Q: The target is a DUF3850 domain-containing protein from Alphaproteobacteria, possibly just one domain of it.

Target sequence: MPITASNTTHHLKCWPQFFNEIAAGRKKHDLRRADDRRFRVGDILVLEEYDPQKEVFTGRVLEVEVTYITSADLPCALSKDALHPSFCILSISPIAH

Starting minibinder, 85 residues: SKELSEPLRELAALLQMVIEAAKNEGFTPDDKRIVLEPFKRVANKIMPEVGERIKEIIDAGEVTMDDLSEVKGILLEAAIEAENS

Where do they meet?

A: The binder's first two helices and the loop between them cover target strands bearing Leu31, Phe87 and Ile89. Around these lie the target's Trp15, Phe18, Ala82 and His84, and its positively charged Lys27, Arg32 and Arg33. Structures and effects on binding are computed rather than measured, with each verdict resting on how a predicted interface is rated.

Q: The first round is E20F. What does the binder's Glu20 touch?

A: From helix 1, it lies against target Phe18 and forms a salt bridge with Lys27. The edit is predicted to weaken binding greatly, leaving no reliable pose. An aromatic ring cannot pair with lysine's charge, which may be why.

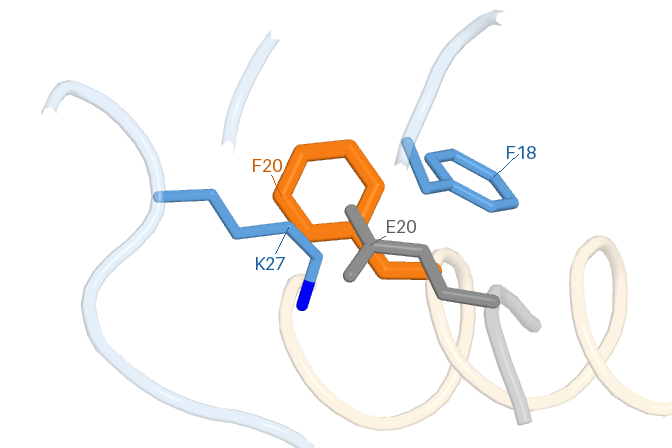
E20F beside target Phe18 and Lys27, with the old side chain gray, the new one orange and target residues blue. In every panel, a dashed line is a polar contact in that particular model; a bond that most other predictions lack is treated as absent in the text.

Q: What about F39I, in helix 2?

A: Binder Phe39 only grazes target Ala82. The modelled interface improves, so this becomes the working design. Ile39 also just grazes Ala82, while binder Ile34 gains contact with target Phe87 and binder Leu14 loses target Leu83. The benefit may be indirect, through how the helices settle.

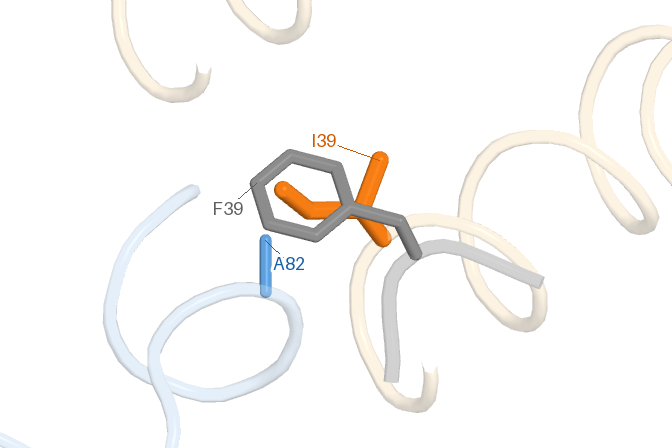
F39I with target Ala82.

Q: And D31Q, in the same helix?

A: Binder Asp31 makes a salt bridge with target Arg33. With glutamine, the modelled interface deteriorates severely, and no dependable pose emerges. The longer, neutral side chain probably cannot replace the charge pairing.

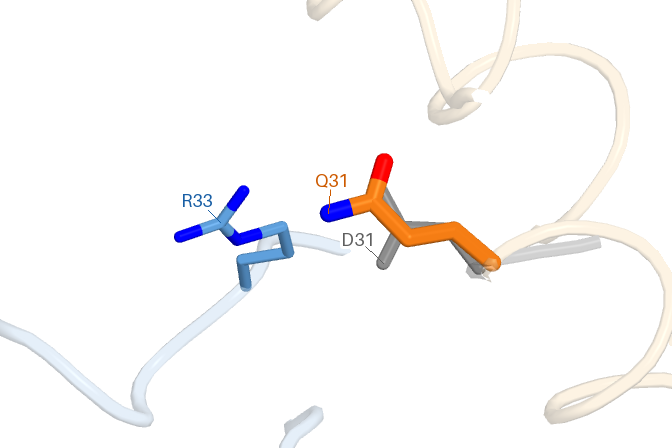
D31Q with target Arg33.

Q: How does F27L fare?

A: Binder Phe27, in the connecting loop, rests on target Phe87. Leucine is predicted to weaken binding. It touches Phe87 and Arg33, and binder Glu25 gains a salt bridge to target Arg38, but binder Ile34 loses Phe87 and binder Leu11 loses target Leu78. The broader ring may hold this hydrophobic cluster together better.

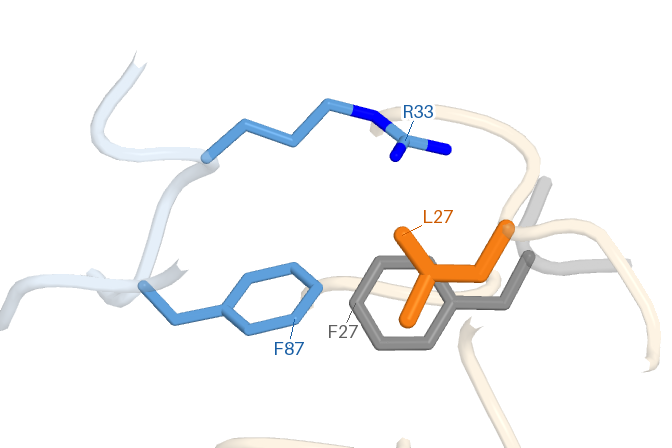
F27L with target Arg33 and Phe87.

Q: What happens with E20L?

A: This replaces the binder glutamate that contacts target Phe18 and Lys27. The modelled interface deteriorates sharply, with no trustworthy pose. Leucine, like phenylalanine, offers nothing to Lys27, again pointing to the missing charge.

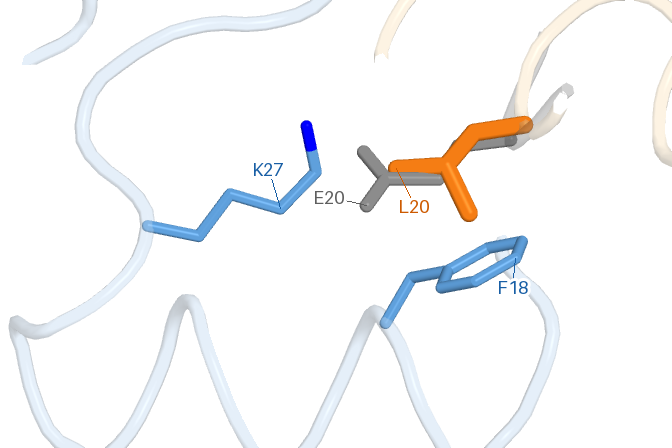
E20L with target Phe18 and Lys27.

Q: And P38I?

A: Binder Pro38, in helix 2, sits against target Ala82 and His84. Predicted binding weakens greatly, and the binder cannot be placed with confidence. A branched side chain may not fit where the compact ring does, or proline may shape the helix usefully.

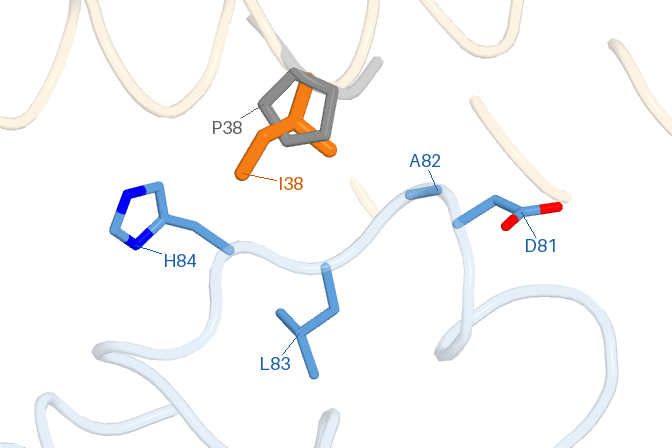
P38I laid onto the earlier design's pose, with target Asp81, Ala82, Leu83 and His84.

Q: What do N24H and E25Q do together?

A: Both are in helix 1. Binder Asn24 touches target Cys14 and Phe18 and hydrogen-bonds to Trp15's backbone. Binder Glu25 pairs with target Arg32 and bonds to Arg33's backbone. The modelled interface deteriorates badly. His24 lies on Trp15 and Phe18, while Gln25 touches Arg32 and bonds to Leu31's backbone. The original polar links are gone, as is the hydrogen bond from binder Lys23's backbone to Trp15. That likely explains the drop, though neither edit can be singled out.

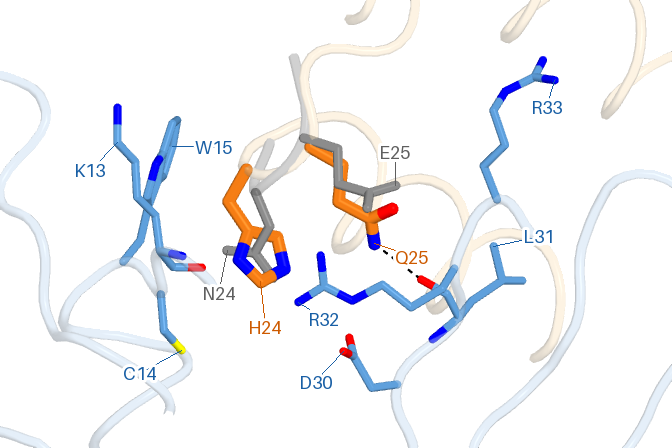
N24H and E25Q with target Cys14, Trp15, Leu31, Arg32 and Arg33.

Q: What about L14I with I34W?

A: Binder Leu14, in helix 1, contacts target Ala82, and binder Ile34, in helix 2, contacts His84 and Phe87. The pair is predicted to weaken binding greatly. Ile14 touches Ser79 instead, and Trp34 scarcely reaches His84. Poorer hydrophobic packing is the likely cause, from either edit or both.

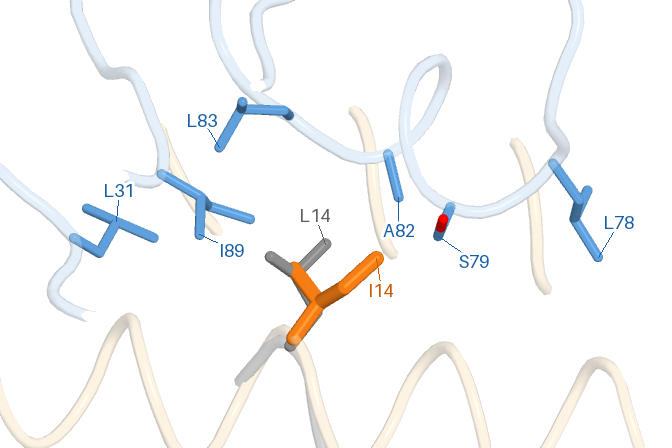
L14I with target Leu78, Ser79, Ala82 and Leu83.

Q: How does E20Q go?

A: Binder Glu20, lying on target Phe18 and paired with Lys27, becomes an amide of similar size. The modelled interface deteriorates steeply. Gln20 keeps Phe18 and even hydrogen-bonds to Lys27. With shape preserved, this is the clearest sign that the negative charge matters.

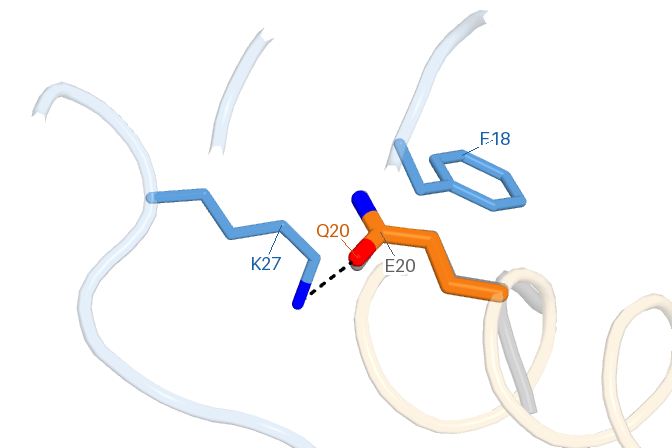
E20Q with target Phe18 and Lys27.

Q: And M17L, in helix 1?

A: Binder Met17 nestles against target Leu31 and Ile89. Leucine is predicted to strengthen binding and joins the working design. It keeps those contacts and adds His29. A less flexible, helix-friendly side chain may fit this strand surface more snugly.

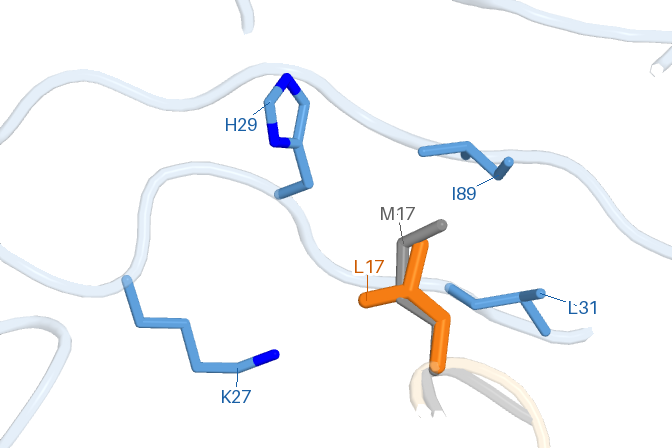
M17L with target His29, Leu31 and Ile89.

Q: What comes of G26D with E62P?

A: Both binder residues sit in loops without lasting target contact. The modelled interface is about unchanged, and neither edit is kept. Asp26 forms a salt bridge with target Lys13, while Pro62 stays clear of the target. An exposed charge pair may be worth little, or a cost elsewhere may offset it.

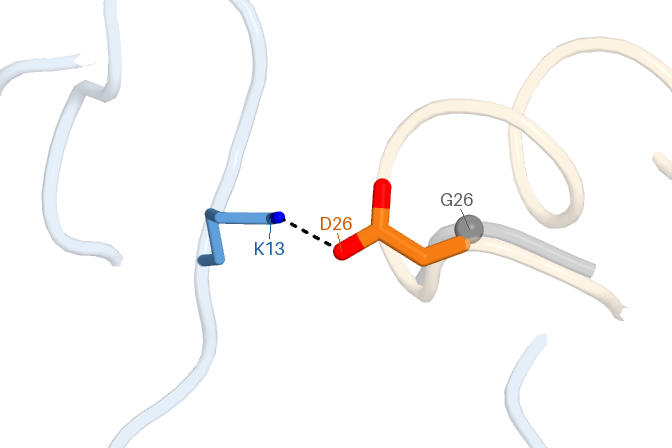
G26D with target Lys13.

Q: What does D31Q do in the current working design?

A: Binder Asp31 still pairs with target Arg33. Predicted binding again weakens drastically, with no credible pose. The edits adopted so far apparently cannot make up for that salt bridge.

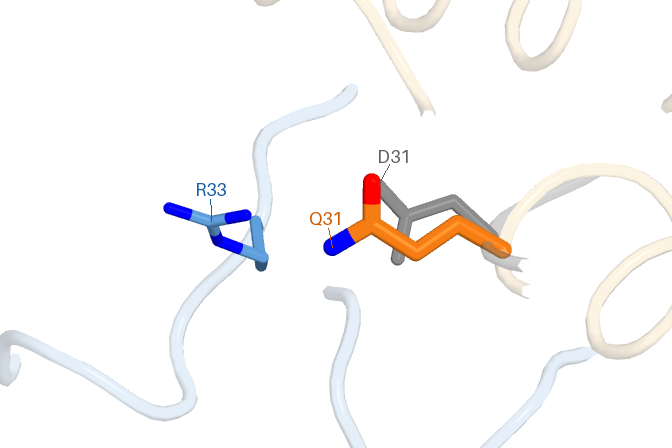
D31Q with target Arg33.

Q: And N24E on its own?

A: Binder Asn24 contacts target Cys14, Phe18 and the backbone of Trp15. The modelled interface deteriorates heavily. Glu24 keeps the backbone bond, touches Trp15 and Phe18 and pairs with Arg32, but sits near the negative Asp30. Binder Lys23 loses Phe18 and its hydrogen bond to Trp15, and binder Leu11 loses target Leu78. Repulsion may contribute, but the histidine variant also loses Lys23's bond, suggesting that larger side chains disturb this spot.

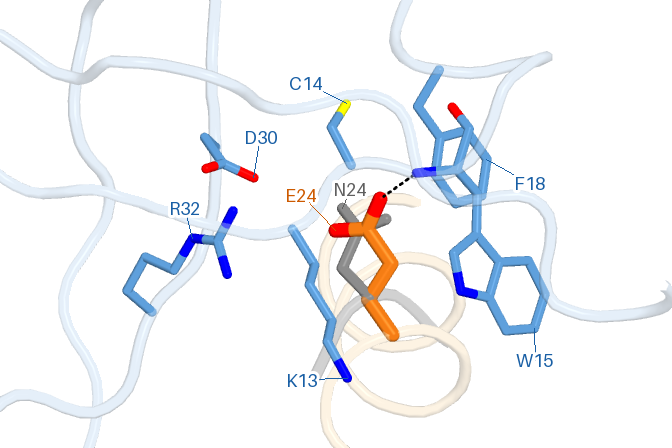
N24E with target Cys14, Trp15, Phe18, Asp30 and Arg32.

Q: What about E56A?

A: Binder Glu56, in helix 3, has no steady partner on the target. Predicted binding stays much the same, and the edit is not retained. Ala56 has no partner either, as fits a position away from the interface.

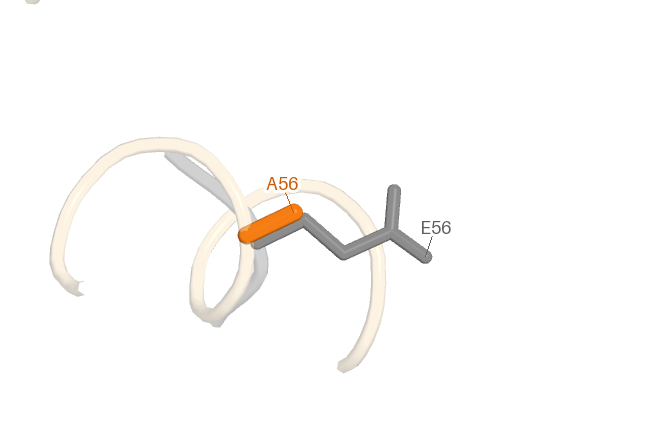
E56A, with no target residue near enough to draw.

Q: How do A21G and K55Q fare together?

A: Binder Ala21, in helix 1, touches target Leu31, while Lys55, in helix 3, makes no regular contact. The modelled interface improves, and both enter the working design. Gly21 only brushes Leu31, and Gln55 remains out of contact. Binder Phe27 now reaches Leu31, though binder Asn24 loses target Phe18. Removing the methyl group may make room for Phe27, but the credit cannot be divided between the edits.

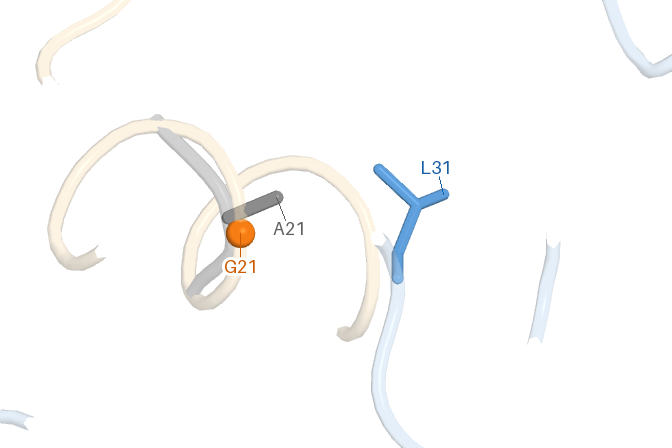
A21G with target Leu31.

Q: And L17T with F27Y?

A: Binder Leu17 now lies on target His29 and Ile89, and binder Phe27 on Leu31 and Phe87. Together the edits are predicted to weaken binding greatly. Thr17 touches only Leu31, and Tyr27 only Phe87. Binder Asn24 trades Cys14 for Phe18, and binder Glu25 gains packing on Arg33 but loses salt bridges to Arg32 and Arg37. Both edits bring hydroxyl groups to a hydrophobic patch, so either could be responsible.

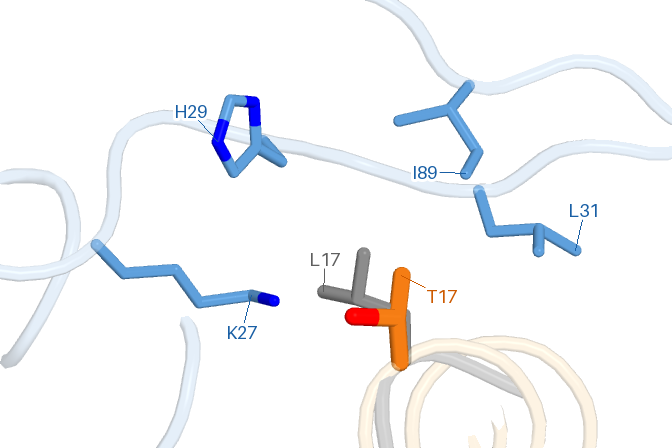
L17T with target His29, Leu31 and Ile89.

Q: What does G21F do?

A: Binder Gly21 makes only glancing contact with target Leu31. The modelled interface deteriorates by a wide margin. Phe21 touches Leu31, Arg32, Arg33 and Phe87, but binder Glu25 loses its bond to Arg33's backbone and its salt bridge to Arg37. The ring probably crowds its neighbours out of position, despite adding contacts.

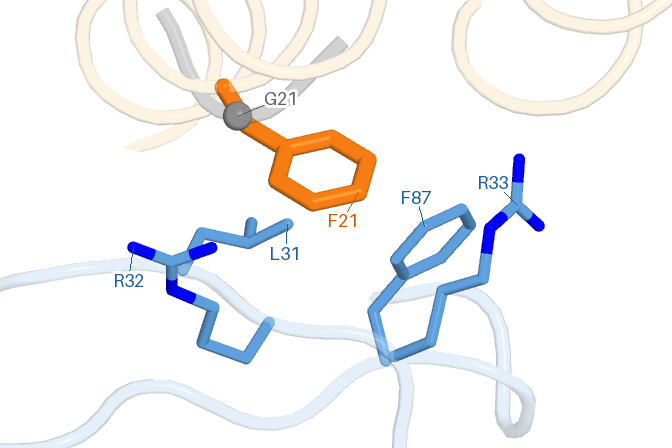
G21F with target Leu31, Arg32, Arg33 and Phe87.

Q: Which design is best overall?

A: The one carrying F39I, M17L, A21G and K55Q. Its modelled interface is confident and greatly improved over the start.

Final sequence: SKELSEPLRELAALLQLVIEGAKNEGFTPDDKRIVLEPIKRVANKIMPEVGERIQEIIDAGEVTMDDLSEVKGILLEAAIEAENS

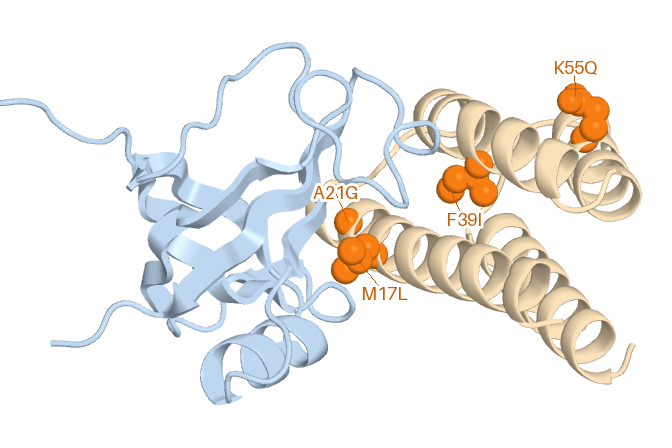
The final complex, with the target pale blue, the binder pale orange and side chains that differ from the start as orange spheres.

Q: So what does this target want from a binder?

A: The predictions favor acidic side chains facing its positive ones: binder Glu20 at Lys27, Asp31 at Arg33 and, less certainly, Glu25 at Arg32 and Arg37. Binder Asn24 suits the backbone of target Trp15, with Lys23 bonding alongside.

They also favor close hydrophobic fit: binder Leu17 on target His29 and Ile89, Phe27 on Leu31 and Phe87, and Pro38 on Ala82 and His84. Binder Leu14, Ile34, Val35 and Val42 extend that packing, though none is tested alone. Position 21 does best small, and isoleucine is preferred to phenylalanine at 39.

The predictions argue against neutralizing binder positions 20 or 31, enlarging 21 or 24, and probably adding polar groups to the hydrophobic patch. In these models, a new contact rarely pays if it displaces an established one.